Target, a ferredoxin from Thermotogota: MKKHFEITIKFDWCKKCGICYYVCPTGALEKGAMAEPVIANIDKCVGCSMCENLCPDFAIDVKEKDTEKRGVKVGN

Starting nanobody: QVQLQESGGGLVQAGGSLRLSCAASGTLYSINNMGWYRQAPGKEREFVATIFIRGRPFYADSVKGRFTISRDNAKNTVYLQMNSLKPEDTAVYYCAVLDINPYHRYHLRFYWGQGTQVTVSS

In silico complex, binder last:
């Protein structure tokens, strides 16, 4: 089963240093017109967390989306 | 000066196997990860696999289950074992290393190999 990921960017913390899209192996993140990070294609994200781990401003988070939602019954 | 020496490419029939190697030499600060990218004629370079210094691997969906990346930390060498090869795997395979200066977080640098041709015939 393919794992899916979510990337969250706190733009008020981001200094637009470009590290996150520089290190992104798949191009899930790309450089925007103002040098900001853009989630260009989330389906390319492999969950390596390099963007999250290397961001000097702690402005980006990566987490796995709940692939177990089909097994979690919402009360009724 | 940092050099990446790739080897192991070649011609193989579909269903076959190849093992790529890439040795990094020269002055590196701190290797974060080593990996493989590939570029087929007329296509953009795409991610294949990477492995972190502590050994955790990540794969593109197209190669998961068929390719295995591994690393020899003592030799600064990364390997890509490619099994069940398909004509669609035909490409130039590039080794890449992300080097990070541990004393200056803005000094990150990818180094790239020259590429090695992998050709998978039907």
């Amino acid at each position: 089963m393919k794992k899916h990921f979510e990337i969250t960017i706190k733009f008020d913390w981001c200094k637009k240093c470009g590290i996150c899209y520089y290190v992104c192996p798949t191009g899930a993140l790309e450089k925007g017109a103002m040098a900001e990070p853009v989630i260009a294609n989330i389906d390319k994200c492999v969950g390596c967390s390099m963007c999250e781990n290397l961001c000097p401003d702690f402005a980006i988070d990566v987490k796995e989306k709940d692939t177990e939602k089909r097994g979690v019954k919402v009360g009724n | 000066q940092v050099q990446l020496q790739e080897s192991g490419g070649g011609l193989v029939q579909a269903g076959g196997s190849l093992r790529l190697s890439c040795a990094a030499s020269g002055t590196l600060y701190s290797i974060n990860n080593m990996g493989w990218y590939r570029q087929a004629p007329g296509k953009e370079r795409e991610f294949v696999a990477t492995i972190f210094i502590r050994g955790r691997p990540f794969y593109a969906d197209s190669v998961k289950g068929r390719f295995t990346i591994s690393r020899d930390n003592a030799k600064n060498t990364v390997y890509l074992q490619m099994n069940s090869l398909k004509p669609e795997d035909t490409a130039v395979y590039y080794c890449a290393v992300l080097d990070i200066n541990p004393y200056h977080r803005y000094h990150l640098r990818f180094y790239w190999g020259q590429g090695t041709q992998v050709t998978v015939s039907s």

The site combines helical target residues (I19, Y22, V23, M50, L54) with loop residues (K2, P25, T26, V46, G47, C48, P56, D57) and is largely nonpolar. The nanobody's CDR3 lies against the helices, CDR2 covers V46 to C48 and M50, and CDR1 also reaches M50. Its framework meets P25, T26, V46 and K2. Numbering runs sequentially along each chain, with no antibody scheme applied.

Every structure and binding effect described here is computed, and none has been measured. Each step makes one substitution in the baseline, the best design so far, and is compared with it.

## Step 1: L98→F

L98→F, in CDR3, is predicted to bind far worse. The leucine rests on target V23, and the larger ring reaches M50 and L54 as well. However, binder F110 loses its backbone hydrogen bond to target Y22, which suggests that the extra bulk displaces the loop.

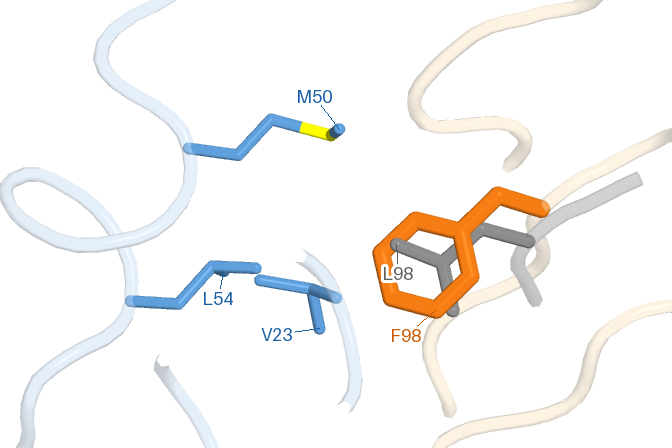
L98→F beside target V23, M50 and L54, with the old side chain gray, the new one orange and target residues blue. Dashes in these pictures mark polar contacts in a single prediction; the text counts only contacts that most of the models share.

## Step 2: L108→I

With L108→I, also in CDR3, predicted binding is about the same. Leucine contacts target I19, and isoleucine adds Y22 and L54. The two are equally large and nonpolar, so moving the branch point probably just redistributes the packing. The baseline keeps leucine.

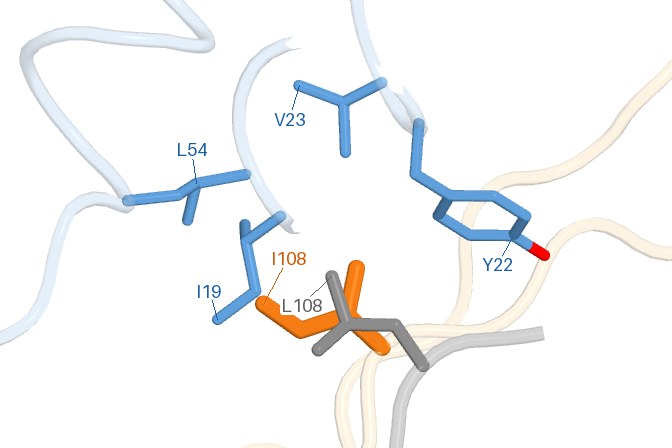
L108→I with target I19, Y22, V23 and L54.

## Step 3: F52→Y

The CDR2 substitution F52→Y is predicted to be tolerated, with no real gain. The ring stays on target C48 and M50, and the tyrosine adds hydrogen bonds to their backbone and to target N53. Meanwhile, binder F58 loses touch with target V46. That loss, or the cost of taking a hydroxyl out of water, may cancel the new bonds. F52 stays.

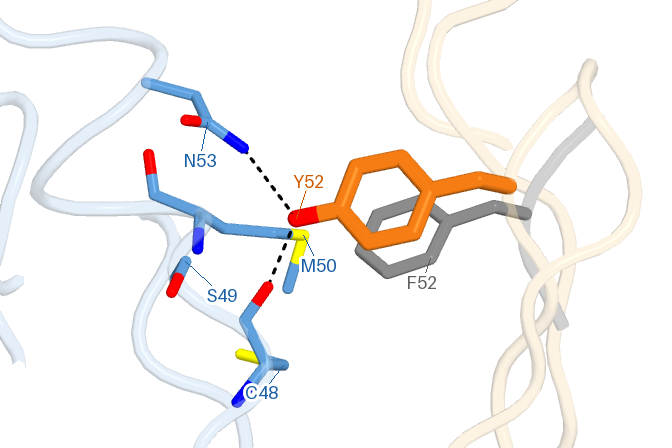
F52→Y with target C48, S49, M50 and N53.

## Step 4: F110→Y

F110→Y, in CDR3, is predicted to bind better. Like phenylalanine, tyrosine lies against target Y22 and V23 and hydrogen-bonds to Y22 through its own backbone. It also donates a hydrogen bond to the backbone of V23. The hydroxyl seems to find a partner without disturbing the ring's fit, and Y110 enters the baseline.

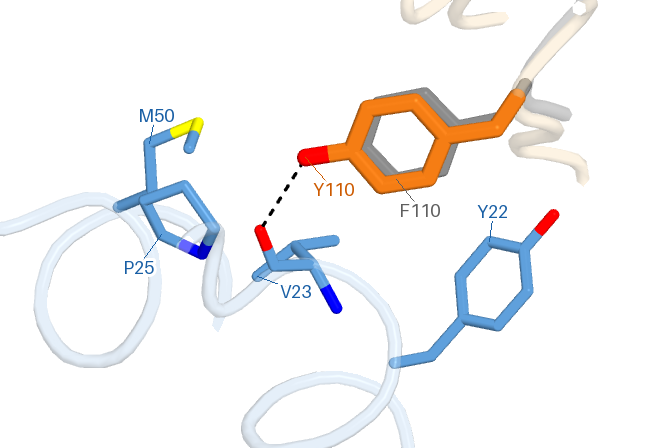
F110→Y with target Y22, V23, P25 and M50.

## Step 5: N33→Q

N33→Q, in CDR1, makes the nanobody far less likely to bind, by the model. Both amides touch target M50. Elsewhere, binder R105 picks up target L54, while binder F47 loses target V46. The longer side chain may shift how the nanobody sits, although these contacts do not fully explain so large a penalty.

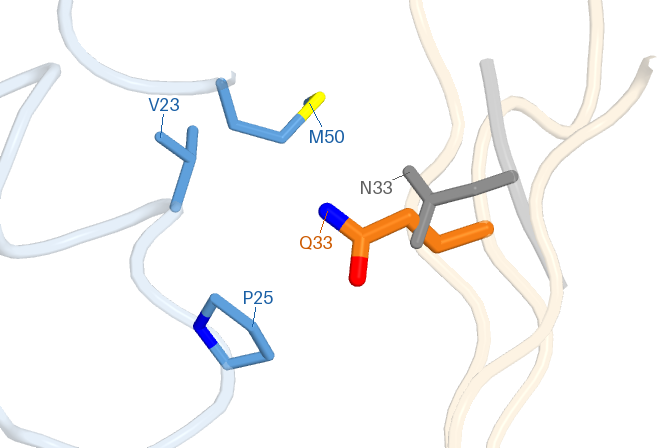
N33→Q with target V23, P25 and M50.

## Step 6: L108→Y

The model predicts worse binding for L108→Y. In the current baseline, L108 nestles against target Y22 and V23. Tyrosine keeps Y22 but trades V23 for I19, and no hydrogen bond appears for its hydroxyl. A flat, rigid ring may suit this space less well than a branched aliphatic chain.

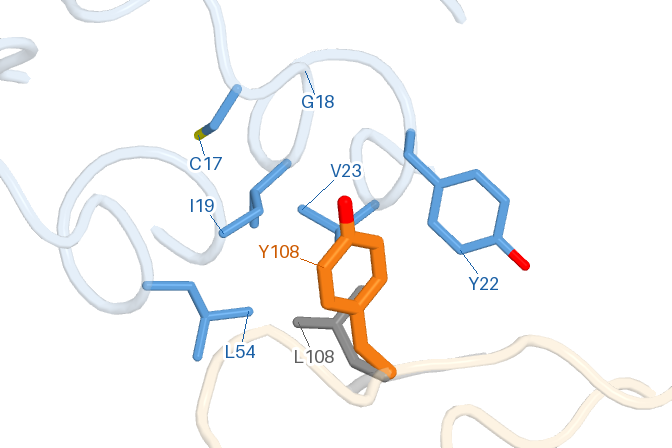
L108→Y with target C17, G18, I19, Y22, V23 and L54.

## Step 7: Y110→D

Y110→D is predicted to be severely damaging. The model cannot place this variant on the target with confidence, so its contacts cannot be read. Aspartate lacks both the ring that covers target Y22 and V23 and the hydroxyl donor. It would also bring a charge to a nonpolar patch.

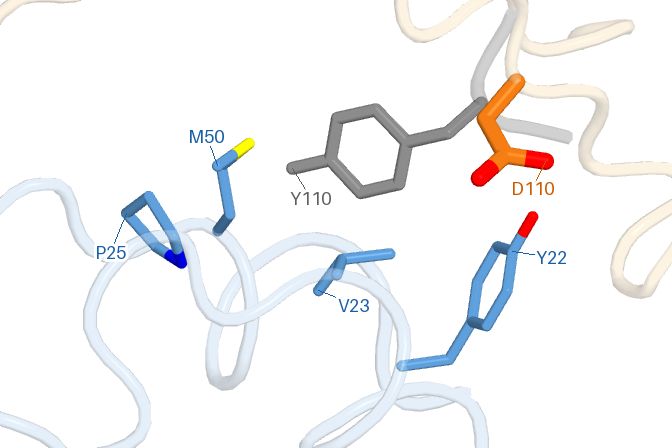
Y110→D laid onto the earlier design's pose, with target Y22, V23, P25 and M50.

## Step 8: R109→K

R109→K, in CDR3, leaves predicted binding essentially unchanged. Both side chains only graze target Y22, and both are positive. A conservative exchange at so peripheral a position probably has little to alter. The baseline retains arginine.

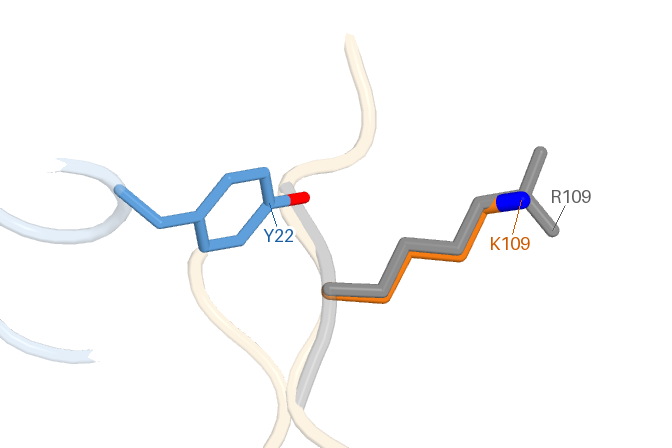
R109→K beside target Y22.

## Step 9: Y106→W

For Y106→W, in CDR3, the model finds no appreciable difference. Tyrosine spans target I19 and P56, whereas tryptophan holds only P56. The broader ring may make up for the missing contact, but it offers no predicted advantage and is not adopted.

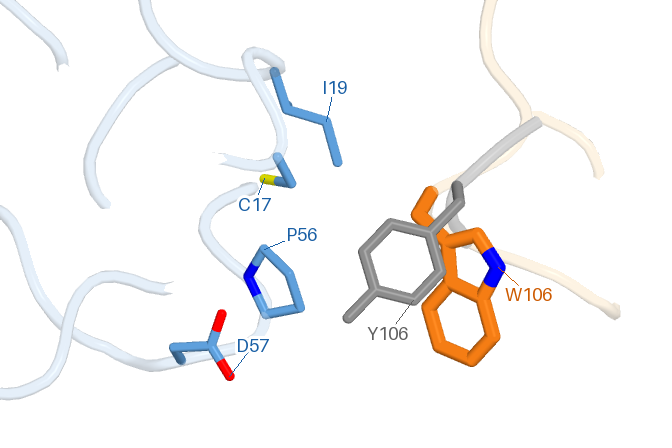
Y106→W with target C17, I19, P56 and D57.

## Step 10: L108→F

L108→F is less likely to bind, by the model. Phenylalanine keeps the leucine's contacts with target Y22 and V23 and adds I19 and L54, so the contacts alone do not explain the decline. Since tyrosine also fares worse here, the likely problem is the ring itself and not the hydroxyl.

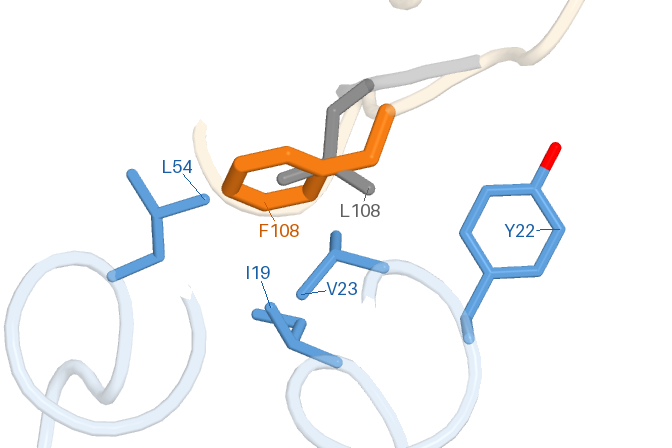
L108→F with target I19, Y22, V23 and L54.

## Step 11: F58→W

In CDR2, F58→W is predicted to bind much worse. Either ring lies along target V46, G47 and C48. With tryptophan, though, binder N33 loses target M50, and binder D61 no longer packs against target K2. The larger ring may keep its local contacts by pushing other parts of the interface apart.

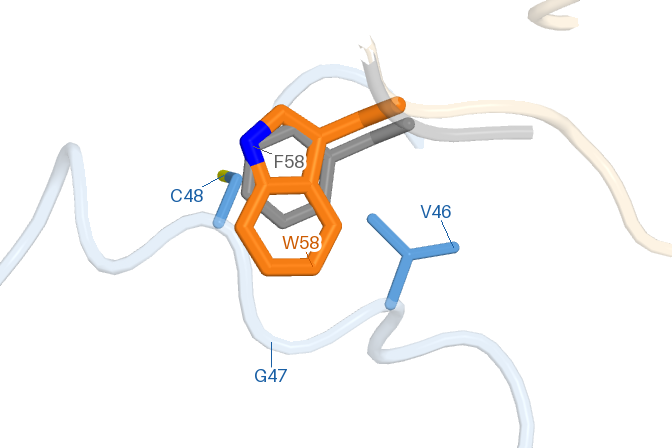
F58→W with target V46, G47 and C48.

## Step 12: F58→G

F58→G is predicted to be highly damaging, and the model settles on no reliable binding arrangement. Glycine removes the ring that covers target V46, G47 and C48, and it makes the binder's backbone more flexible. Together with the tryptophan result, this suggests a narrow range of acceptable sizes.

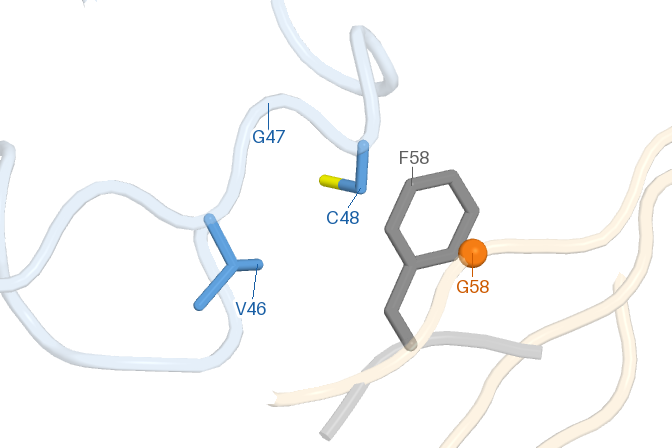
F58→G with target V46, G47 and C48.

## Step 13: N32→G

With N32→G, in CDR1, the design is predicted to bind far worse. Asparagine only brushes target M50, and glycine makes no lasting contact. So small a loss hardly accounts for the result. N32 may instead help hold CDR1 in shape.

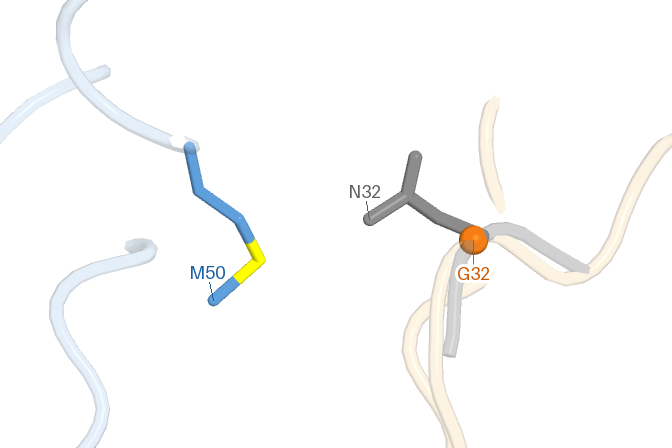
N32→G beside target M50.

## Step 14: L98→F with Y110

On the baseline carrying Y110, L98→F is again predicted to bind far worse. The ring once more extends from target V23 to M50 and L54. Binder L108 gains a backbone hydrogen bond to target Y22 but stops packing against Y22 and V23, and binder Y106 loses target P56. In both backgrounds, bulk at 98 appears to disturb the rest of CDR3.

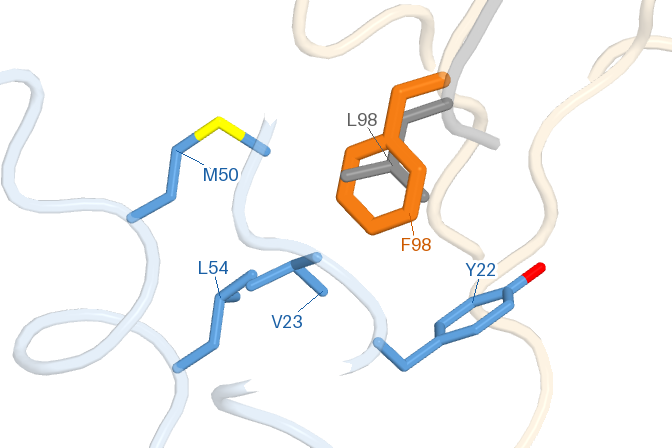
L98→F with target Y22, V23, M50 and L54.

## Step 15: L108→I with Y110

In the same background, L108→I is predicted to be tolerated, with no clear change. Isoleucine touches target I19 in place of the leucine's Y22 and V23. Its partners differ from those in step 2 while the outcome is alike, so side-chain size and shape may matter more here than any particular contact. Leucine stays.

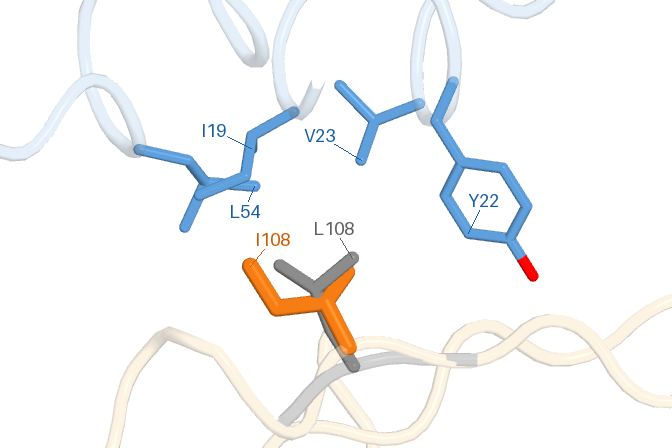
L108→I in the Y110 background, with target I19, Y22, V23 and L54.

## Step 16: F58→Y

The F58→Y variant is about as likely to bind as the baseline, by the model. Tyrosine preserves the packing on target V46, G47 and C48 and adds no hydrogen bond to the target. A single six-membered ring seems to be what fits, with or without a hydroxyl. F58 is retained.

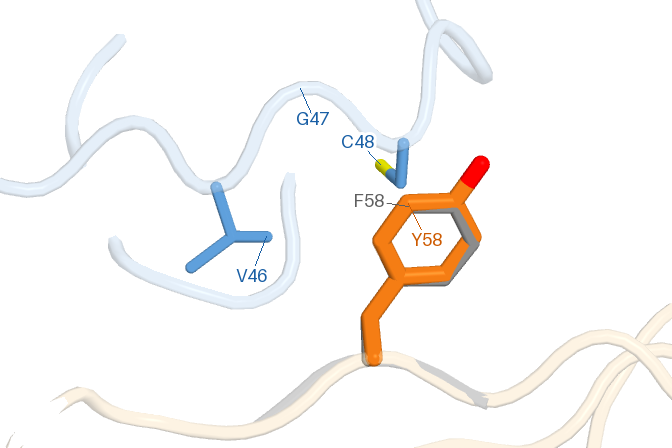
F58→Y with target V46, G47 and C48.

## Step 17: R105→M

R105→M, in CDR3, makes little difference to predicted binding. Neither side chain is consistently in touch with the target, which is probably why the charge can be removed without consequence. The substitution is not carried forward.

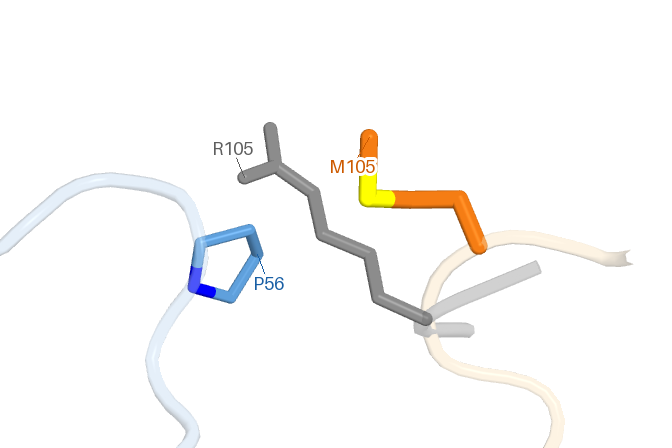
R105→M near target P56.

## Step 18: Y106→R

Y106→R is predicted to be advantageous. Arginine keeps the tyrosine's packing on target I19 and P56 and adds a salt bridge to target D57. Its long hydrocarbon stem can lie on nonpolar surface while its charged tip meets the carboxylate. That pairing, unavailable to tyrosine or tryptophan, plausibly explains the gain. R106 joins the baseline.

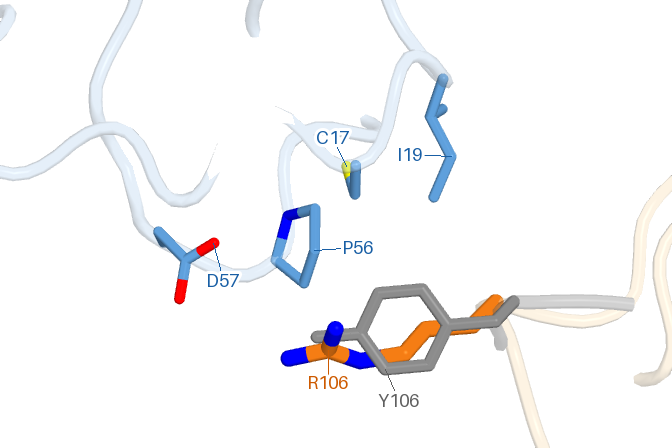
Y106→R with target C17, I19, P56 and D57.

## The resulting design

The best design carries F110→Y and Y106→R. It is predicted to bind far better than the starting nanobody, and its interface is modelled with confidence.

Final sequence: QVQLQESGGGLVQAGGSLRLSCAASGTLYSINNMGWYRQAPGKEREFVATIFIRGRPFYADSVKGRFTISRDNAKNTVYLQMNSLKPEDTAVYYCAVLDINPYHRRHLRYYWGQGTQVTVSS

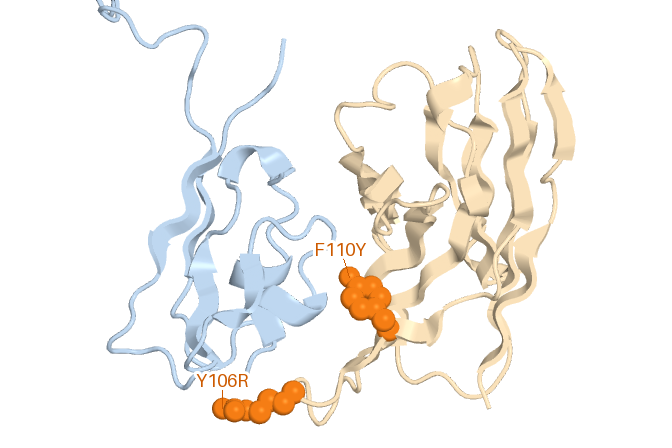
The whole final complex, with the target pale blue, the binder pale orange and the side chains of R106 and Y110 as orange spheres.

## What this target wants

The predictions favor well-fitted nonpolar packing, supplemented by polar bonds that leave it intact. In the binder's CDR3, they favor tyrosine at 110, against target Y22 and V23, and arginine at 106, reaching across target I19 and P56 to D57. They favor leucine at 98 and either leucine or isoleucine at 108. In CDR2, phenylalanine or tyrosine serves at both 52 and 58, covering target V46 to C48 and M50. In CDR1, the asparagines at 32 and 33 are best kept.

Binder Y37, F47 and I100 supply further packing, and D61 forms a salt bridge with target K2, but none of these is varied here. Positions 105 and 109 accept the replacements tried.

The predictions argue against aromatic rings at 98 or 108, tryptophan or glycine at 58, aspartate at 110, glycine at 32 and glutamine at 33. Extra contacts alone do not ensure better predicted binding, so check what each substitution does to the rest of the interface.